The target is NAD kinase from Sulfolobaceae.

Target sequence: MKLKIFTKNSPDAIEFSKYVKNLAENLGFKITENDPDVVLVIGGDGTLLRAVKDGIPILGVKFGRRSALLDIRPENIKEALELLQKNKYTIEEYPMLEAKSKNINTIAFNEIAILFNNPETVYGSVNIKERKILFEGDGVLIATPQGSWAWSYSATRVLLHKDINGIEITFINPIIPNIKALIIPQTETILVKLEDKGRTQNVRVISDGEIVGNLISKEDEELTITLSKRKAKILRFFNLIEFDGLFT

Starting minibinder: SEFTDEDEEVYDLRSEIFLDAIDLVLSSEGMSEEERDALLDAINNFMVNGGFTLSAEELRAIREELFG

Structure prediction before any mutation:
């Protein structure tokens, strides 16, 4: 079995990754950068977000104070690797979002955000089939179920269970509409468009906390968001599952 | 190109700050609903207004100030 080790860039995590490399090699794993069967992540949720988008199964080692999705403690890595060799695990699949414009093509695990770039409001629309929802405010979030536990939670206080096949659209500090969020089927295509407010709008597009580009009125003013065909995949080991957060 | 050391740490710190805030809200003893609301509003405004322009050092300082 081929492993890629993807490590948070900190001295302690790097030192631990050397131990894990030697342990895995002694167990008979091949350490590789190319075409791995599993990516062994050592870090936090930001480290996970960088590794998870390729759809290769993740063995997630929590190397930090807290993680929403990394469940293997460092002291349990040997047992996790042994269970991996015995095929004694399940695979949790997570939906992801794709967002496209003329100049943007990105995938998000948690959310896509469209956000003002200056101390001015965004005036736009969310378009789903024949329905158009005008909005004005700081912006809009489009989140996966697992993304409802991230930024969207601070705006909504609503958590979507991972088995709910929905997408959450959340308005950030809206002047209009007078609703916090919508939950729609994952099969829907979402078109976010800048609307004419009598002056040029230039707004940020943010994917999982990374600025990936801008929408600009009358130039590149539309973003299409759909469910990705690629699923994120995280390995779970029942005897070793330990989550931070609600009802652990 | 590849993420820099700072880019990776910035993502990790944002996630940690956010999880700390949610956990504090959900598990807080003695925190009022008004205090929970204010914390979540502050985190949302942080994400909107500043969280993407801050360095890892600035985020570490914010985490320490908020959560010790």
């Amino acid at each position: 079995m081929k492993l890629k080790i993807f490590t948070k860039n900190s001295p302690d995590a790097i030192e631990f990754s050397k131990y894990v490399k030697n342990l895995a090699e002694n167990l008979g794993f091949k350490i590789t950068e190319n075409d791995p069967d599993v990516v062994l992540v050592i870090g936090g949720d930001g480290t996970l977000l960088r590794a998870v988008k390729d759809g290769i199964p993740i063995l997630g080692v929590k190397f930090g104070r807290r993680s929403a999705l990394l469940d293997i403690r460092p002291e349990n890595i040997k047992e996790a690797l042994e269970l991996l060799q015995k095929n004694k695990y399940t695979i949790e699949e997570y939906p992801m979002l794709e967002a496209k414009s003329k100049n943007i093509n990105t995938i998000a695990f948690n959310e896509i955000a469209i956000l003002f770039n200056n101390p001015e409001t965004v005036y736009g629309s969310v378009n789903i089939k024949e329905r158009k929802i005008l909005f004005e405010g700081d912006g809009v979030l489009i989140a996966t179920p697992q993304g409802s536990w991230a930024w969207s939670y601070s705006a909504t206080r609503v958590l979507l269970h991972k088995d709910i096949n929905g997408i959450e659209i959340t308005f950030i500090n809206p002047i209009i509409p007078n609703i916090k969020a919508l939950i729609i089927p994952q099969t829907e295509t979402i078109l976010v468009k800048l609307e004419d407010k009598g002056r040029t709008q230039n707004v940020r597009v943010i994917s999982d906390g990374e600025i990936v580009g801008n929408l600009i009125s009358k130039e590149d003013e539309e973003l299409t968001i759909t469910l990705s065909k690629r699923k994120a995949k995280i390995l779970r080991f029942f005897n070793l599952i330990e989550f931070d957060g609600l009802f652990t | 190109s590849e993420f820099t050391d700072e880019d990776e740490e910035v993502y990790d710190l944002r996630s940690e700050i956010f999880l700390d805030a949610i956990d504090l809200v959900l598990s807080s003893e003695g925190m009022s609903e008004e205090e929970r609301d204010a914390l979540l509003d502050a985190i949302n405004n942080f994400m909107v207004n500043g969280g993407f322009t801050l360095s890892a050092e600035e985020l570490r300082a914010i985490r320490e100030e908020l959560f010790g």

All structures and binding effects described here are computed predictions, not measurements.

Q: Binder Met47, in helix 2, rests against target Trp151. Is the Met47→Trp variant predicted to bind better than the parent, meaning the best design so far?

A: No, they are predicted to be on par. The larger ring meets the same Trp151 and finds no further partner. Met47 stays.

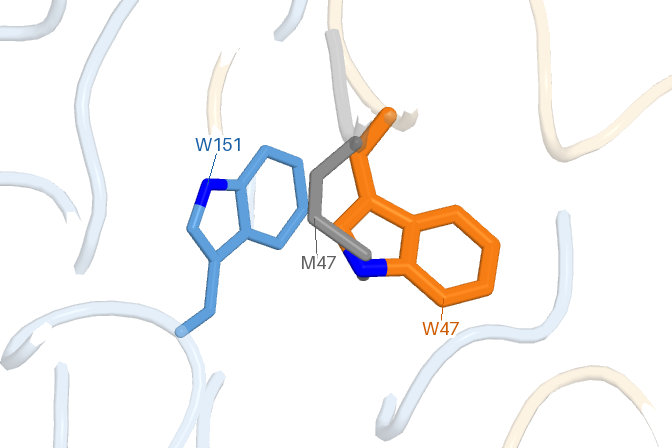
Met47→Trp beside target Trp151, with the old side chain gray, the new one orange and target residues blue. Here and below, any dashes link polar atoms that lie close in one sampled model; a bond that most other predictions lack is treated as absent in the text.

Q: Binder Phe18, in helix 1, lies against target Ala150 and Trp151. How does Phe18→His alter the modelled interaction?

A: It is greatly enhanced. Histidine keeps the Trp151 contact and hydrogen-bonds to that residue's backbone, suggesting that a smaller, polar ring suits this spot. This variant becomes the parent.

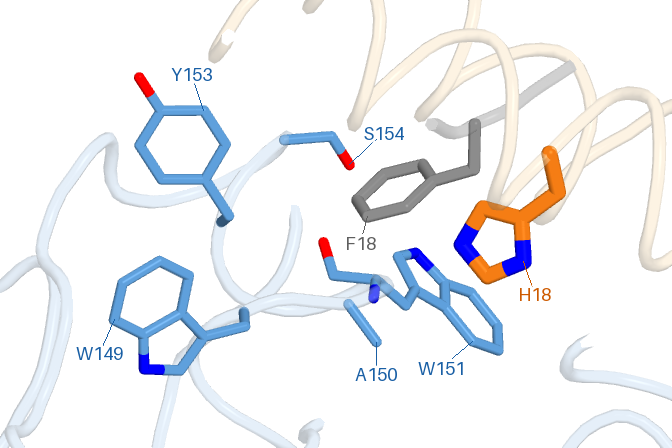
Phe18→His with target Trp149, Ala150, Trp151, Tyr153 and Ser154.

Q: Binder Leu19, in helix 1, touches target Asp45 and Ala150. Does predicted binding go down after Leu19→Phe?

A: No, it stays about level. The ring keeps Asp45 but trades Ala150 for Leu49, apparently without net gain. Leu19 stays.

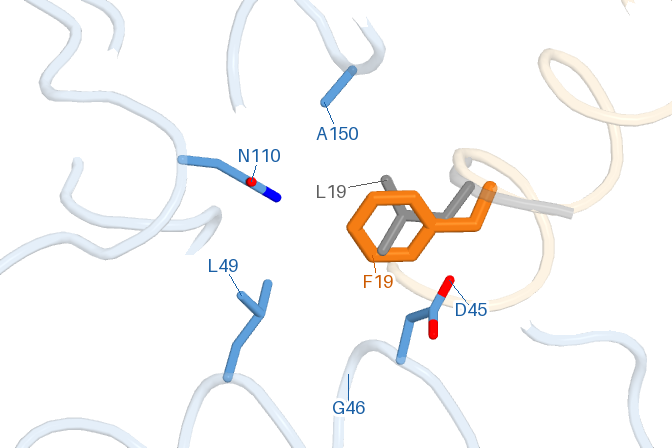
Leu19→Phe with target Asp45, Leu49 and Ala150.

Q: Binder Arg14, in helix 1, hydrogen-bonds to the backbone of target Gly209. Does Arg14→Asp help, hurt or leave predicted binding unchanged?

A: It hurts the prediction badly, and the variant cannot be placed reliably on the target. Short, negative aspartate presumably cannot stand in for a long hydrogen-bond donor. Arg14 stays.

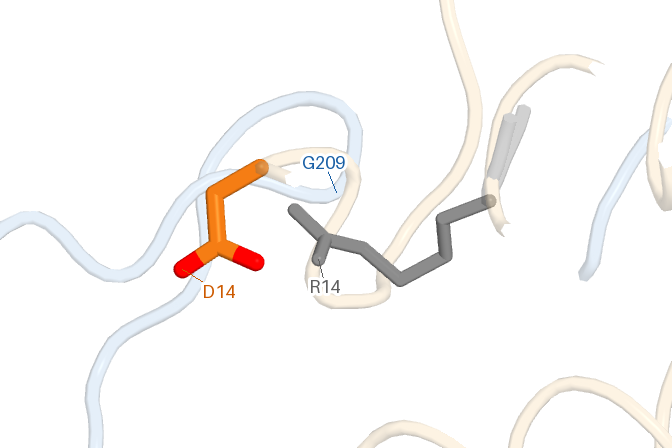
Arg14→Asp near target Gly209, with the variant laid onto the parent's pose.

Q: Binder Leu26, in helix 1, sits against target Trp149 and Tyr153. Is the Leu26→Arg variant expected to be a better binder?

A: Yes, it is predicted to be better. Arginine keeps both aromatic partners, and its long stem and positive tip may suit their ring faces. Elsewhere, binder Glu8 gains a hydrogen bond to target Asn9, and binder Tyr11 gains one to the backbone of target Gly46. This variant becomes the parent.

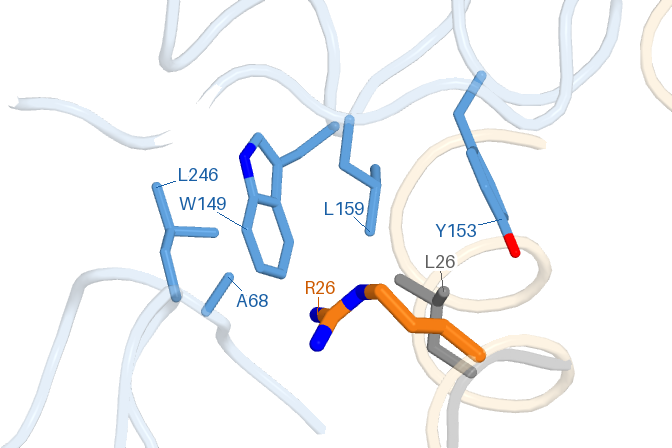
Leu26→Arg with target Trp149, Tyr153 and Leu246.

Q: In this parent, binder Leu19 still touches target Asp45 and Ala150. How does Leu19→Phe alter the modelled interaction now?

A: It is diminished. The ring again trades Ala150 for Leu49, while binder Tyr11 and Leu24 lose touch with target Gly209 and Arg66, respectively. Extra bulk helps in neither parent, and its cost seems to depend on the rest of the binder. Leu19 stays.

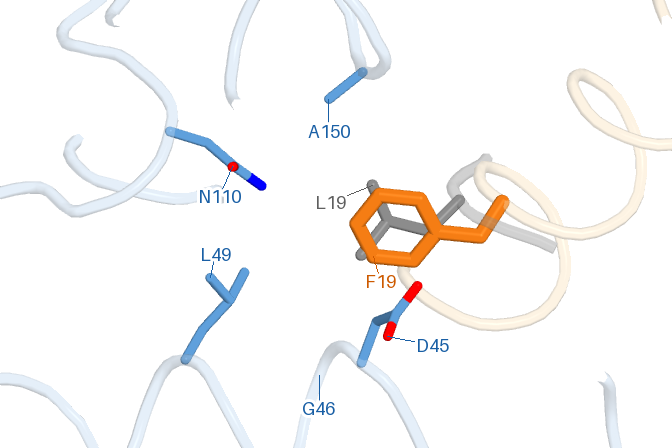
Leu19→Phe in the Arg26 parent, with target Asp45, Leu49 and Ala150.

Q: Binder Glu8, in helix 1, hydrogen-bonds to target Asn9 and forms a salt bridge with target Arg50. Does predicted binding go down after Glu8→Tyr?

A: Yes, it drops sharply. Tyrosine leans on Arg50 but keeps neither polar link, so the carboxylate probably matters more than bulk. Glu8 stays.

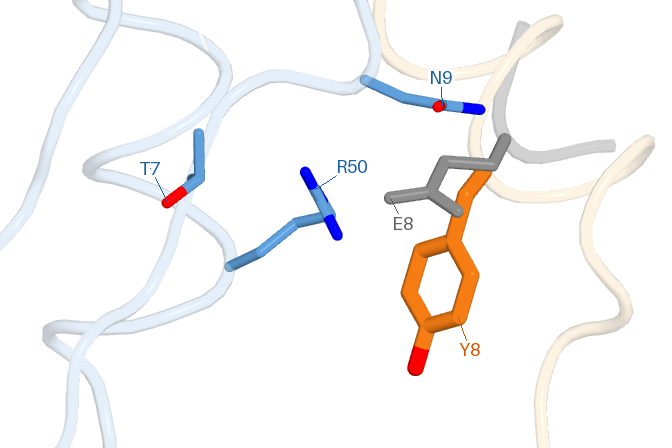
Glu8→Tyr with target Thr7, Asn9 and Arg50.

Q: Binder Gly51, in the loop after helix 2, has no lasting target contact. Is Gly51→Thr predicted to help, hurt or be neutral?

A: It is predicted to hurt badly. Threonine touches and hydrogen-bonds to target Trp151, but the binder shifts, and its Glu8 and Tyr11 lose their hydrogen bonds. The loop may need glycine's small size or flexibility. Gly51 stays.

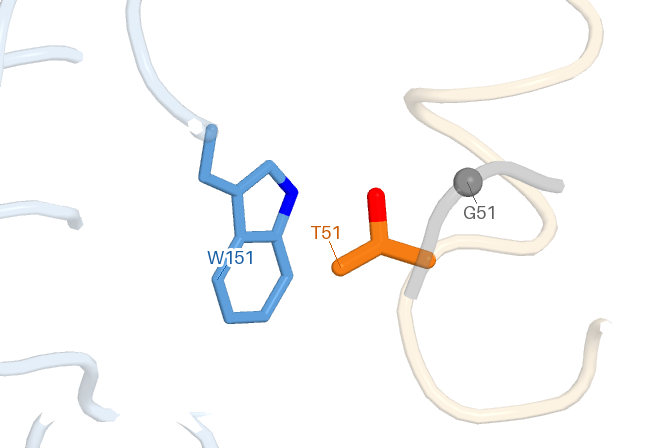
Gly51→Thr beside target Trp151, with the parent laid onto the new pose.

Q: Binder Asp12, in helix 1, lies against target Lys8. Is the Asp12→Ser variant expected to outperform the parent?

A: No, it is predicted to be much poorer. Serine makes no sustained target contact. A negative charge near target Lys8 and Arg50 is probably useful, even without a steady salt bridge. Asp12 stays.

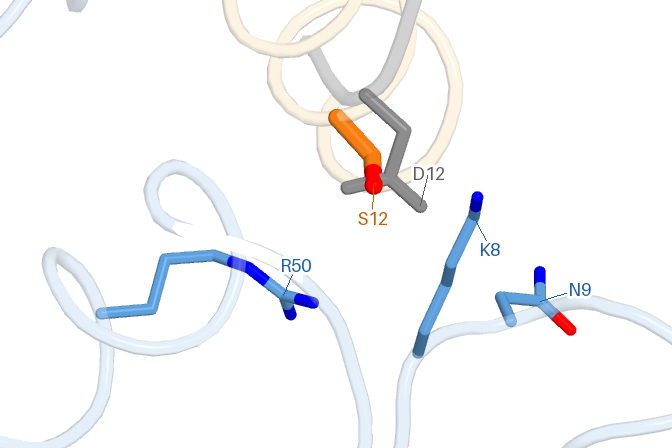
Asp12→Ser with target Lys8, Asn9 and Arg50.

Q: Binder Asn44, in helix 2, hydrogen-bonds to target Trp151 and touches Ser154 and Ala155. What does Asn44→Asp do to the modelled interaction?

A: It is greatly diminished. Aspartate forms a salt bridge with target Arg157, but the Trp151 bond and Ala155 contact disappear and the binder shifts. The site likely needs the amide, which can donate a hydrogen bond. Asn44 stays.

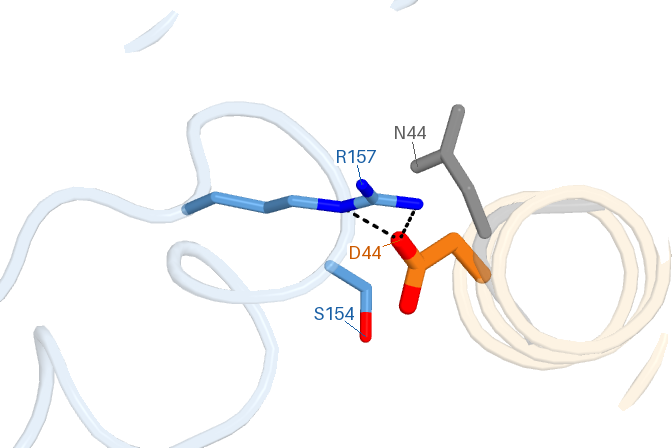
Asn44→Asp with target Ser154 and Arg157, the parent laid onto the new pose.

Q: Binder Ser27, in helix 1, hydrogen-bonds to target Arg66. Does predicted binding fall after Ser27→Ala?

A: Yes, it falls. Alanine holds no target contact and the binder moves, suggesting that the hydroxyl helps position this end of the helix. Ser27 stays.

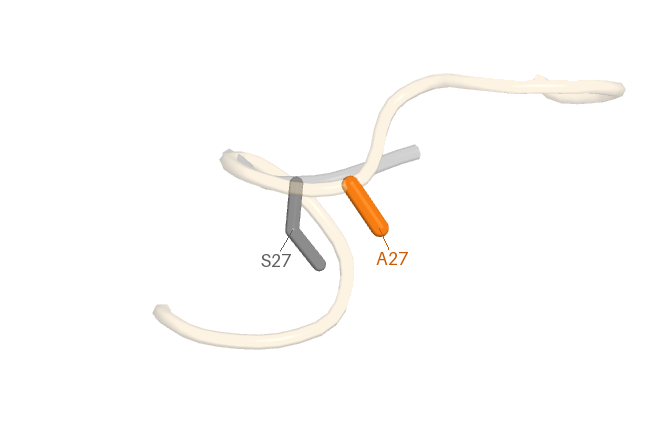
Ser27→Ala, with the parent laid onto the new pose and no target residue close enough to draw.

Q: Binder Ser27 thus still bonds to target Arg66. Does Ser27→Trp help, hurt or make no difference to predicted binding?

A: It hurts the prediction severely, leaving no trustworthy bound arrangement. Like alanine, tryptophan lacks the hydroxyl, and its bulk may also crowd the site. Ser27 stays.

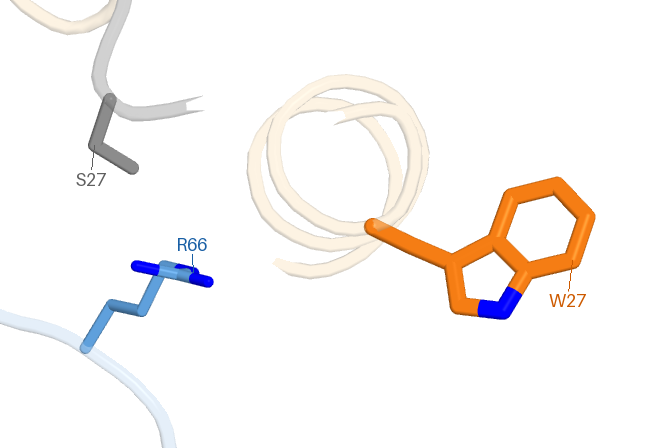
Ser27→Trp near target Arg66, with the variant laid onto the parent's pose.

Q: Binder Ser55, in the loop before helix 3, makes no regular target contact. Is the Ser55→Asp variant predicted to be the better binder?

A: No, it is predicted to be poorer. Aspartate also stays clear of the target. Binder Tyr11 switches its hydrogen bond from target Gly46 to Asp208, but the contacts offer no clear explanation. Ser55 stays.

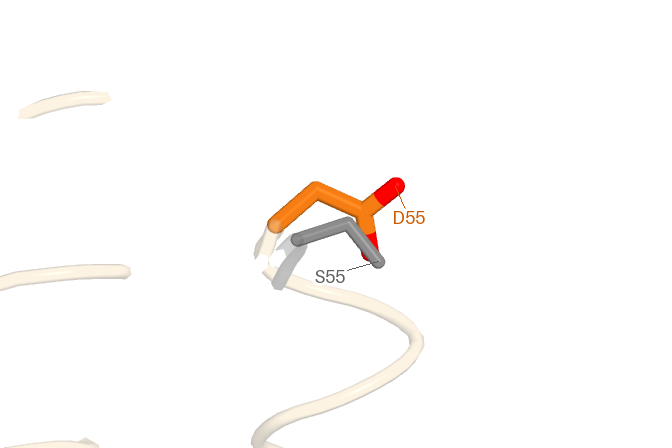
Ser55→Asp, with no target residue close enough to draw.

Q: Binder Phe52, in that same loop, nestles among target Leu115, Trp151, Ile206, Gly209 and Ile211. How does Phe52→Tyr change the modelled interaction?

A: It is strongly diminished. Tyrosine hydrogen-bonds to the Gly209 backbone but loses Leu115 and Trp151. The added hydroxyl probably unseats the ring from this largely hydrophobic pocket. Phe52 stays.

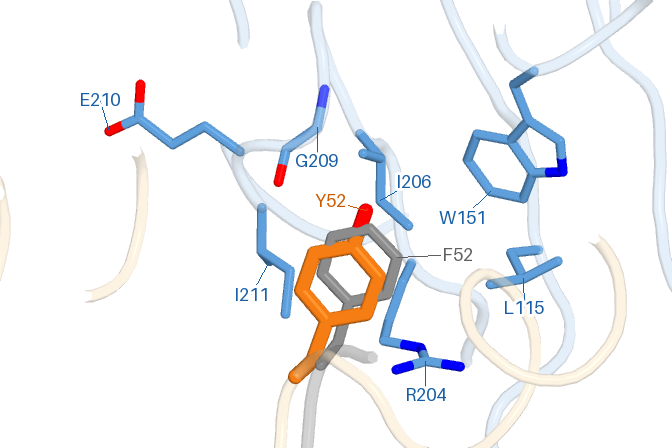
Phe52→Tyr with target Leu115, Trp151, Ile206, Gly209 and Ile211.

Q: Binder Arg14 still hydrogen-bonds to the backbone of target Gly209. Does predicted binding decline after Arg14→Met?

A: Yes, steeply. Methionine is long but keeps no target contact. Together with the aspartate variant, this suggests that arginine's positive, hydrogen-bonding tip is what counts. Arg14 stays.

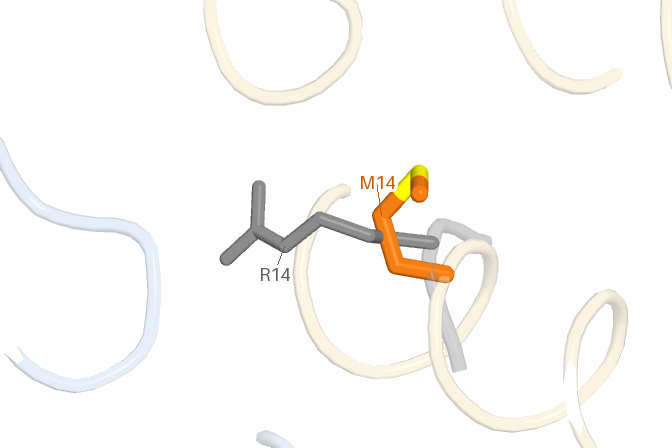
Arg14→Met, with the parent laid onto the new pose and no target residue close enough to draw.

Q: Binder Asp23, in helix 1, sits near the similarly charged target Asp45. Is Asp23→Ser expected to help, hurt or be neutral?

A: It is predicted to hurt. Serine removes the apparent repulsion but only grazes target Arg66 and Ala68. The contacts leave the loss unexplained, though attraction to Arg66, a salt-bridge partner in the starting design, may contribute. Asp23 stays.

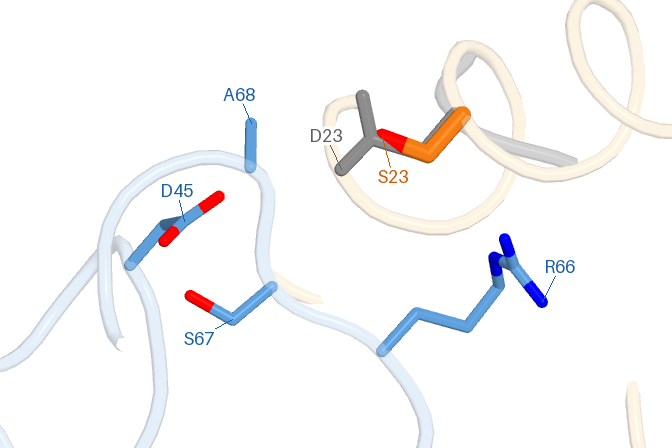
Asp23→Ser with target Asp45, Arg66, Ser67 and Ala68.

The best design carries Phe18→His and Leu26→Arg. It has a confidently modelled interface and is predicted to bind far better than the starting design.

Final sequence: SEFTDEDEEVYDLRSEIHLDAIDLVRSSEGMSEEERDALLDAINNFMVNGGFTLSAEELRAIREELFG

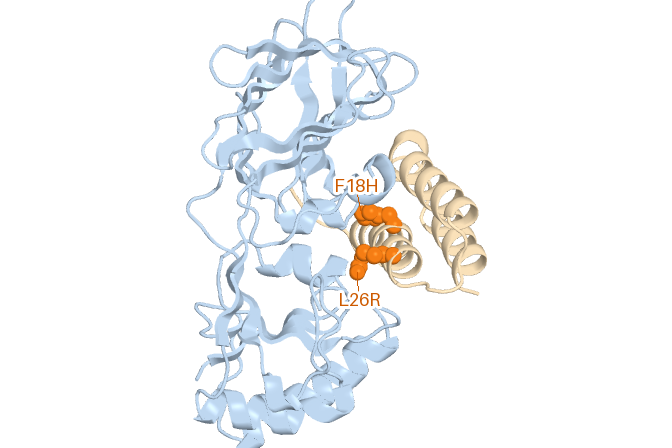
The final complex, with the target pale blue, the binder pale orange and side chains that differ from the start as orange spheres.

Around the target's aromatic patch of Trp149, Trp151 and Tyr153, the predictions favor histidine at binder position 18, arginine at 26 and an amide at 44. The His18 hydrogen bond is not retained in the final model, so its size and fit may matter too. The hydrophobic pocket around target Leu115 and Ile206 prefers an unsubstituted phenyl ring at binder position 52, with glycine before it.

The predictions also favor acidic binder residues at 8 and 12, facing target Arg50 and Lys8, along with Arg14 reaching the target Gly209 backbone, a small hydroxyl at 27 for target Arg66, and Asp23 left in place. They give no reward for extra bulk at binder positions 19 or 47, and they disfavor aspartate at 55. Above all, they warn against adding a hydrogen bond or salt bridge that displaces existing contacts, as happens at binder positions 44, 51 and 52.